# Side-chain substitutions in a minibinder for a DUF2989 protein

The target is a DUF2989 domain-containing protein from Gammaproteobacteria.

Target sequence: QERIVAELKQSNSPQALYCLWSQIGDHAARRAFLQLEGKPELETAEMQYALATFYTDRDKPKTIELLHKTLELSNGQPVNIEILKALASNYHALHDKEHAYLWAMIGKEFGVSVASTTEMKRLYGFSQEKFAALDDTASTIAKTIRNGSYTKTTLPKPNEG

Starting binder sequence: QRIKTPEEAKKIRERLREYAKKEGYPPEATEEALDFLFENFKGLDIFFLKPLFQLLLEIILKR

The two are predicted to dock like this:
Amino acid sequence: QERIVAELKQSNSPQALYCLWSQIGDHAARRAFLQLEGKPELETAEMQYALATFYTDRDKPKTIELLHKTLELSNGQPVNIEILKALASNYHALHDKEHAYLWAMIGKEFGVSVASTTEMKRLYGFSQEKFAALDDTASTIAKTIRNGSYTKTTLPKPNEG
Amino acid sequence: QRIKTPEEAKKIRERLREYAKKEGYPPEATEEALDFLFENFKGLDIFFLKPLFQLLLEIILKR
Repeated sequence: QERIVAELKQSNSPQALYCLWSQIGDHAARRAFLQLEGKPELETAEMQYALATFYTDRDKPKTIELLHKTLELSNGQPVNIEILKALASNYHALHDKEHAYLWAMIGKEFGVSVASTTEMKRLYGFSQEKFAALDDTASTIAKTIRNGSYTKTTLPKPNEG
Repeated sequence: QRIKTPEEAKKIRERLREYAKKEGYPPEATEEALDFLFENFKGLDIFFLKPLFQLLLEIILKR
């Protein structure tokens, strides 16, 4: 067992570095992992999500960017619903009500619990037409996530109001 | 999303075992990797289990 840990440390695998950092608290592994940011070694859904967990309490726009990239790289694999919850939460923290609602409804398509329709209307206060448009968009985006074609460009632009 | 119950752990363990069988990994290496994974990384998000399992398999087979 100690031999496997030693071999994990000697591997250049970002998965091993993240696990040693996050599960064992290895500070050298953390530094090594973060030095890979921006490099091809971290261009997988799993590693972009790991980066997002680092930025969650440091940089919410960056966290959102990494979470979108995580979804784009997932290629139809079963989605980690924590990504969907994190997107909704981070948009909410930035007061982006349209995206917060949108990602809550996308999460609902994957089994995430959401407030009732009545409570959502109270919380977000959109027109009936805007709720309908966002609901339709959420359904479309959920389909792209399921089939592996999700890109950030399918998101509606936030209103400037 | 973390493993919450022994029943969930058993299901995920079986899925990983079946994956390894399909990929041609020997059962002995598979069980060693699964034991290591579930003994040492209990708090890991399920999202990371398969990539780590694959890495453990390769480490074990190099020995």

Every structure and every effect on binding described here is a computed prediction, not a measurement.

## Design 1: L to Y at position 55

The starting binder is the first template, the sequence on which substitutions are made. It has no reliable placement on the target, so L55, in its third helix, has no known partners. With tyrosine there, the design is predicted to bind more weakly. Its placement is also uncertain, leaving no contacts to explain the drop, and leucine stays.

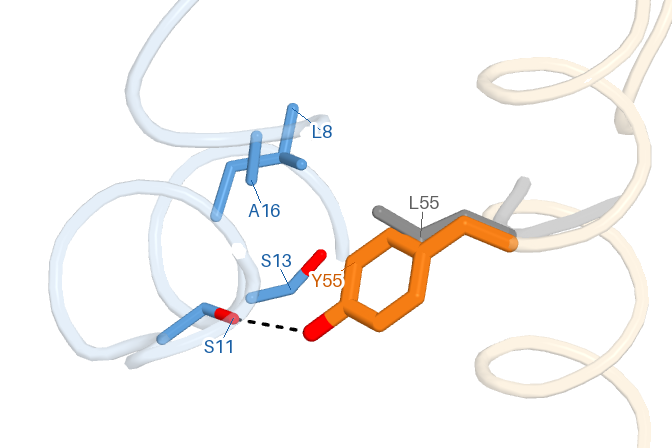
L to Y at binder position 55, with the old side chain in gray, the new one in orange and target L8, S11, S13 and A16 in blue. Dashes in these pictures mark polar contacts in a single prediction; the discussion ignores those that don't recur across predictions.

## Design 2: L to Q at position 44 and L to I at position 52

Neither leucine, L44 in a binder loop or L52 in the third helix, has identifiable partners yet. The design ranks lower and is dropped. It still lacks a dependable position on the target. Glutamine adds polarity and isoleucine suits helices less well than leucine, but the two effects cannot be separated.

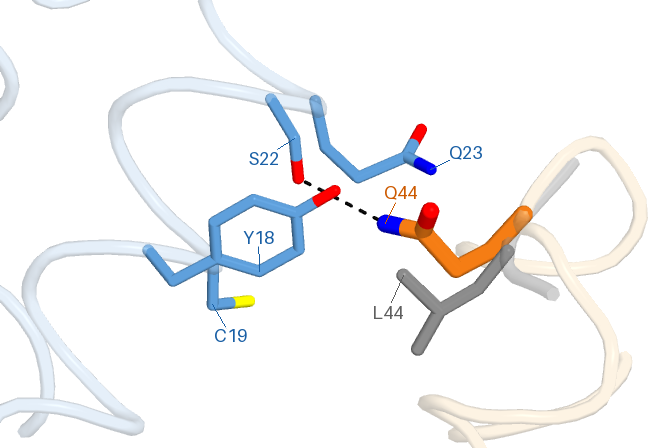
L to Q at binder position 44, with target Y18, C19, S22 and Q23.

## Design 3: E to P at position 32

E32 lies in the binder's second helix, with no established target contact. Proline leaves predicted affinity about the same and is not kept. It often disrupts helices, but with the complex still unresolved, this result says little about how well it fits.

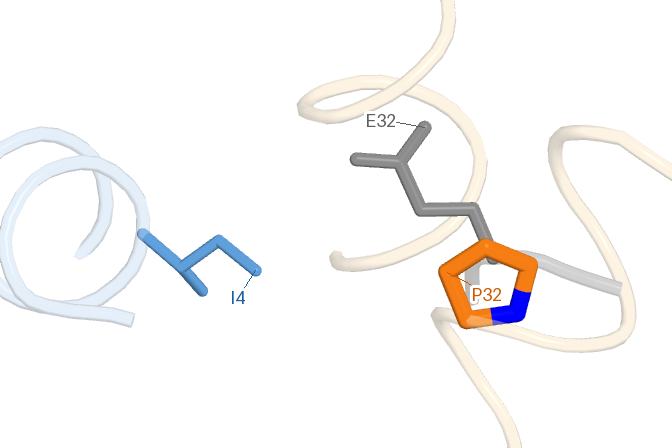
E to P at binder position 32, with target I4.

## Design 4: F to E at position 36 and L to S at position 56

These substitutions make two hydrophobic binder positions polar, in the second and third helices. What F36 and L56 touch is unknown. The design comes out behind in the prediction, and the template stands. No trustworthy interface appears, and this pair alone cannot show which substitution is responsible.

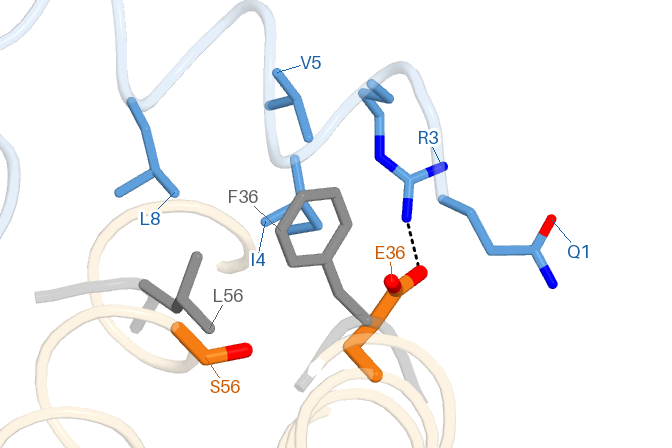
F to E at binder position 36 and L to S at position 56, with target Q1, R3, I4, V5 and L8.

## Design 5: F to L at position 41

F41 sits in the loop after the binder's second helix, its partners undetermined. With leucine, the design ranks about level with the template, which keeps F41. The placement remains uncertain, so it is unclear whether the smaller hydrophobic side chain does the same job.

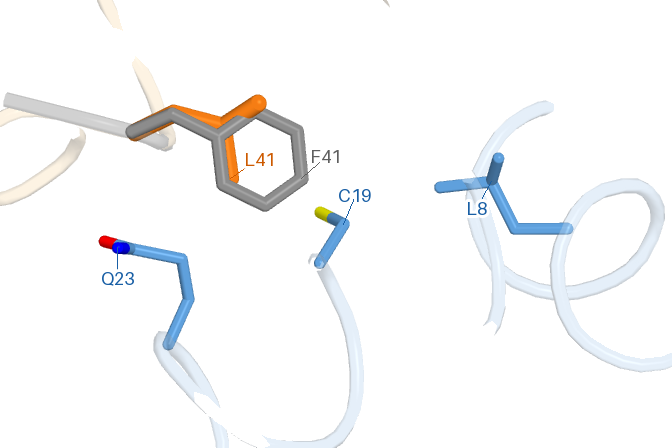
F to L at binder position 41, with target L8, C19 and Q23.

## Design 6: R to Q at position 63

R63 ends the binder chain and has no assignable contacts. Predicted affinity is essentially unchanged with glutamine. Q63 does rest against target R3, where a neutral side chain would avoid repulsion between positive charges, but this brings no clear gain and the template retains arginine.

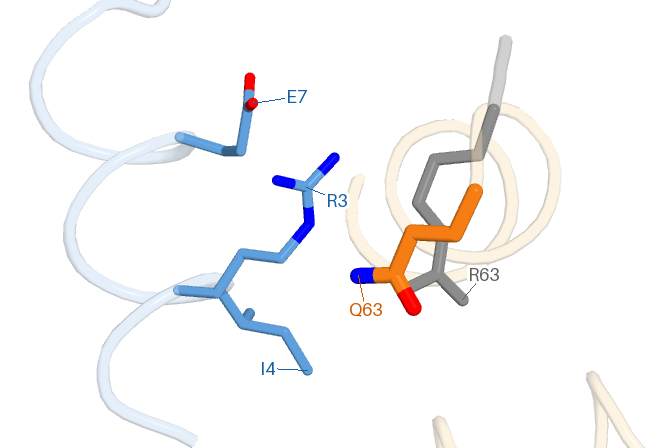
R to Q at binder position 63, with target R3, I4 and E7.

## Design 7: R to E at position 15

This substitution reverses a charge in the binder's first helix, where R15 has no known target partner. The design ranks much as the template does and is set aside. The binder still finds no definite site, and nothing suggests that this charge matters to the interface.

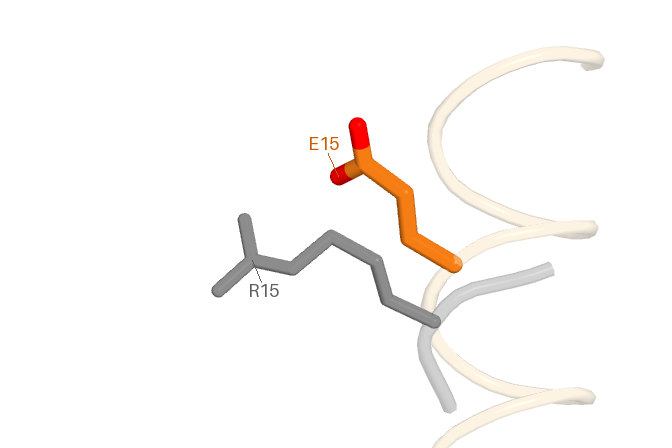
R to E at binder position 15, with no target residue near enough to draw.

## Design 8: F to E at position 36

Glutamate now replaces F36 by itself, in a template whose contacts remain undefined. The design is predicted to bind more tightly and becomes the template.

The binder now has a defined placement, with E36 against target I4. That contact hardly explains the gain, since I4 offers no complementary charge. Perhaps removing the bulky ring lets the helices settle. The comparison also points to serine at position 56 as the liability in design 4.

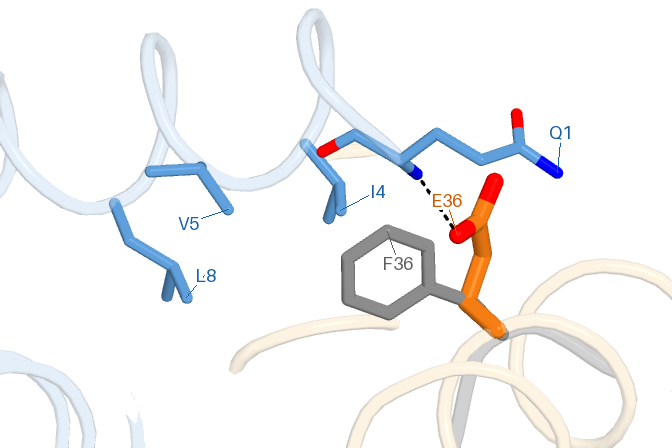
F to E at binder position 36, with target Q1, I4, V5 and L8.

## Design 9: F to Y at position 41

In the new template, binder F41 nestles against target I4, L8 and C19. Tyrosine adds only a hydroxyl group, yet predicted affinity decreases sharply and the substitution is rejected. The binder loses its defined placement. A likely reason is that this nonpolar patch offers the hydroxyl neither room nor a good hydrogen-bonding partner.

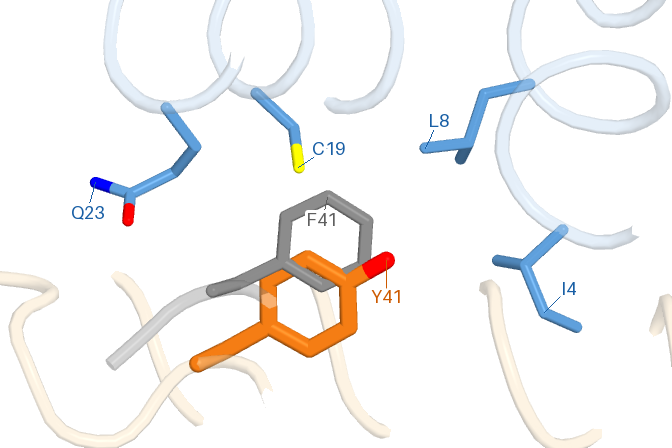
F to Y at binder position 41, with target I4, L8, C19 and Q23.

## Design 10: N to S at position 40 and L to D at position 44

Binder N40, at the end of the second helix, touches target Q1, while L44 leans on target Q23. The design ranks far lower and is discarded. Its interface can no longer be located reliably. Serine may be too short to reach Q1, or aspartate may be costly to shield from water. Both designs with a polar residue at position 44 fall behind, but each carries a second substitution.

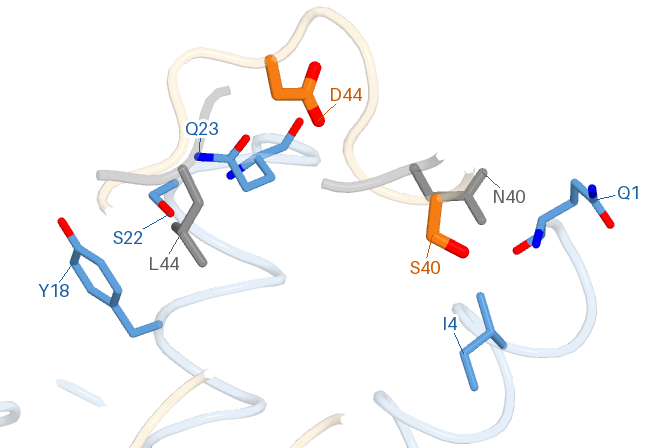
N to S at binder position 40 and L to D at position 44, laid onto the template's pose, with target Q1, I4, Y18, S22 and Q23.

## Design 11: G to N at position 43 and L to F at position 56

Binder G43, in the loop, only grazes target Q23, and L56 contacts target I4. The design comes out ahead in the prediction, and both substitutions enter the template.

N43 has no persistent target partner, whereas F56 spans I4 and L8. Binder I59 also reaches I4, while F41 gives up L8. A larger hydrophobic side chain plausibly covers this patch better, consistent with the apparent cost of serine here. However, N43 could also alter the loop, so neither substitution can take the credit alone.

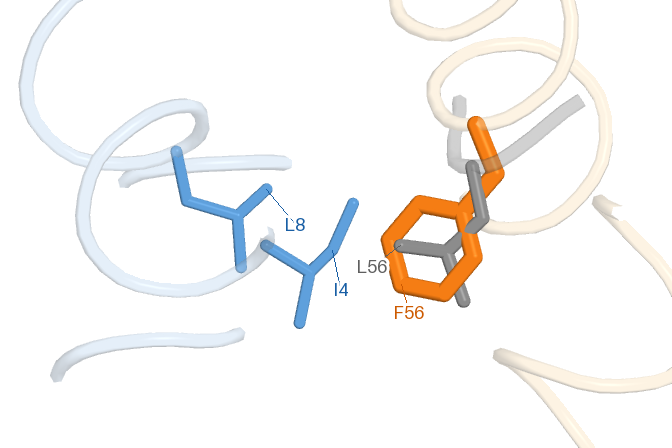
L to F at binder position 56, with target I4 and L8.

## Design 12: L to F at position 52

Binder L52 lies against target C19. With phenylalanine, predicted affinity increases, and this design takes over as the template.

F52 keeps C19 and extends to target Y18, probably because its broad ring covers more nonpolar surface. Its neighbors adjust too: binder F56 gains C19 as F41 loses it, I59 reaches target L8, and N40 forms a hydrogen bond to the backbone of target Q1.

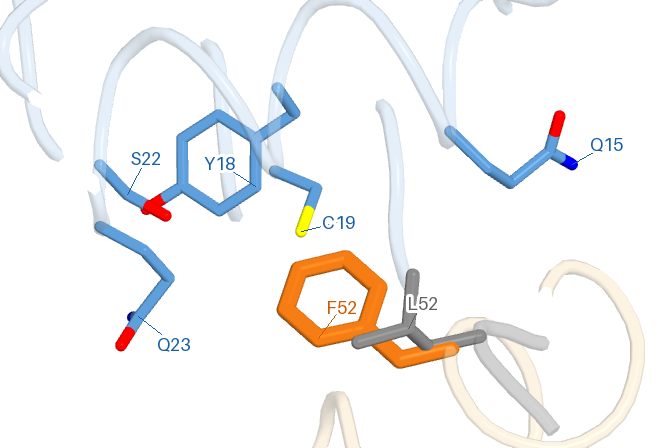
L to F at binder position 52, with target Q15, Y18, C19, S22 and Q23.

## Design 13: K to M at position 4

K4, in the binder's opening loop, makes no lasting contact with the target. The methionine design is predicted to bind more weakly, so lysine remains. M4 has no regular partner either, and the contacts do not account for the decline.

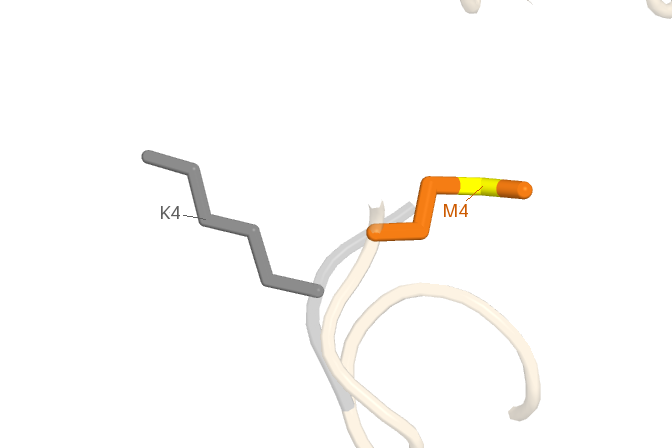
K to M at binder position 4, with no target residue near enough to draw.

## Design 14: L to G at position 49

Binder L49 belongs to the third helix but does not consistently touch the target. Glycine puts the design far behind in the prediction and is not adopted. The binder no longer holds a definite position. Glycine removes the side chain and loosens the backbone, which may destabilize the helix that presents F52 and F56.

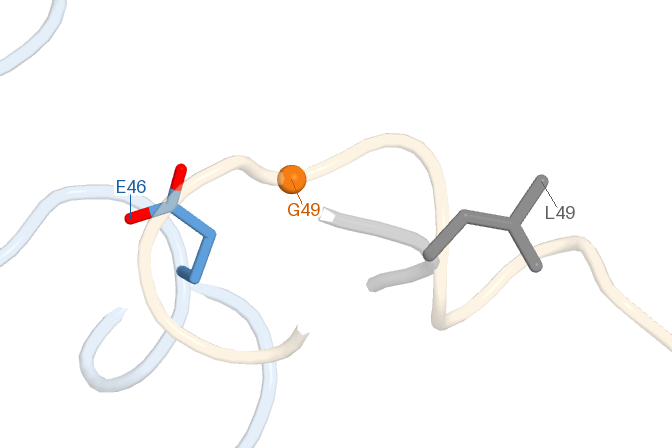
L to G at binder position 49, laid onto the template's pose, with target E46.

## Design 15: L to E at position 55

Binder L55 contacts target L8, Q15 and A16. With glutamate, the design ranks higher and becomes the template.

E55 still touches A16 and now hydrogen-bonds to S11 and S13 in a target loop. Binder F41 regains C19 and P51 meets target Q15, while E36 leaves I4. Position 55 appears to border a polar rim, where a carboxylate can accept hydrogen bonds from serines. The bulkier tyrosine of design 1 may fit this rim poorly, though it was tried on a different template.

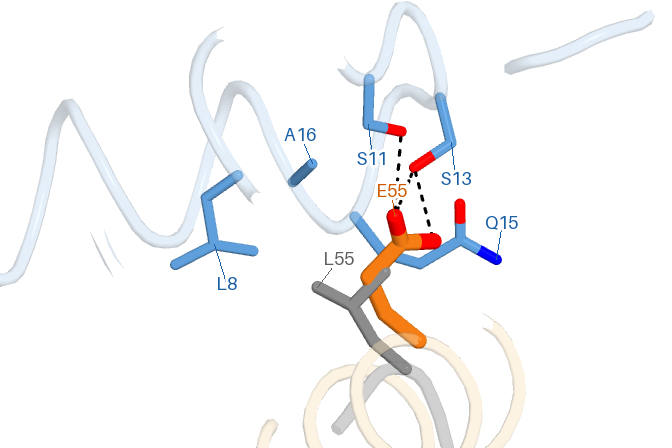
L to E at binder position 55, with target L8, S11, S13, Q15 and A16.

## Design 16: F to H at position 41

Binder F41 now rests on target C19 and Q23. The histidine design is predicted to bind much more weakly, and phenylalanine stays.

H41 touches and hydrogen-bonds to Q23 but loses C19. Elsewhere, binder E36 and I60 gain target I4, contact with target Q15 passes from P51 to E55, and N40 no longer lies against Q1. The new hydrogen bond apparently cannot repay the lost nonpolar contact. Both polar rings tried here fare badly, whereas leucine made little difference on the starting binder.

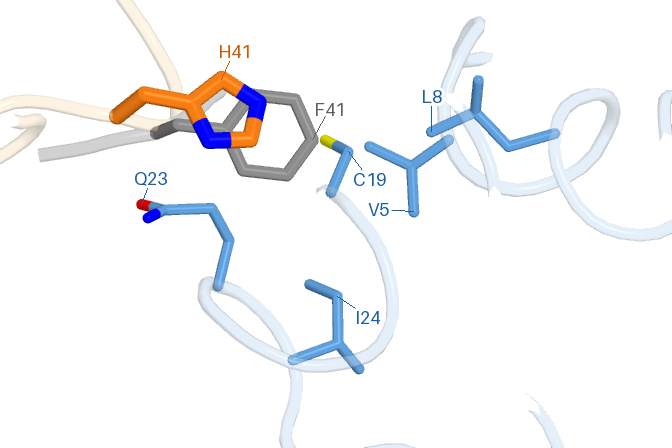
F to H at binder position 41, with target V5, L8, C19, Q23 and I24.

## The resulting binder

The best binder is design 15, which carries E36, N43, F52, E55 and F56. It ranks far higher than the starting sequence and has a confidently predicted interface.

Its sequence: QRIKTPEEAKKIRERLREYAKKEGYPPEATEEALDELFENFKNLDIFFLKPFFQEFLEIILKR

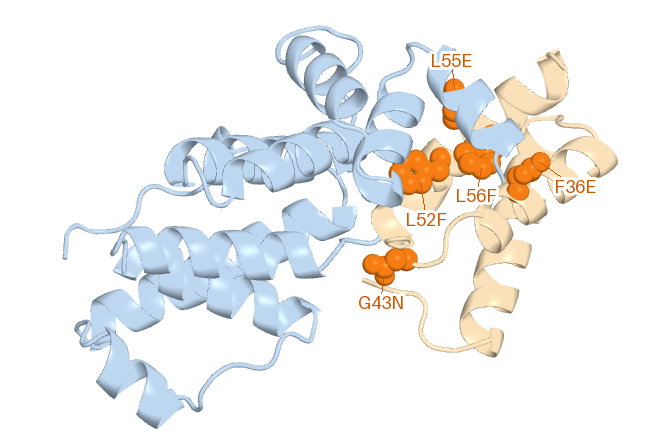
The whole complex, with the target in pale blue, the binder in pale orange and side chains that differ from the start as orange spheres.

## What this target wants from a binder

The predictions favor a helix bearing large hydrophobic side chains. Binder F52 covers target Y18 and C19, while F56 and I59 cover I4 and L8. From the adjoining loop, F41 contacts C19 and Q23. Binder F47 and F48 engage a further patch around target E46 and Y49, with P51 beside Q15 and E46, though these three positions were never varied.

At the edges, the modelled interface uses polar partners. Glutamate is favored at binder position 55, facing target S11 and S13, and N40 bonds to the backbone of target Q1. Binder R63 forms a salt bridge with target E7 but also sits near the like-charged R3. At position 36, glutamate is preferred to phenylalanine, even without a steady contact in the final complex.

The predictions argue against polar rings at binder position 41, glycine at 49, tyrosine at 55, serine at 56 and methionine at 4. More tentatively, they favor keeping position 44 hydrophobic.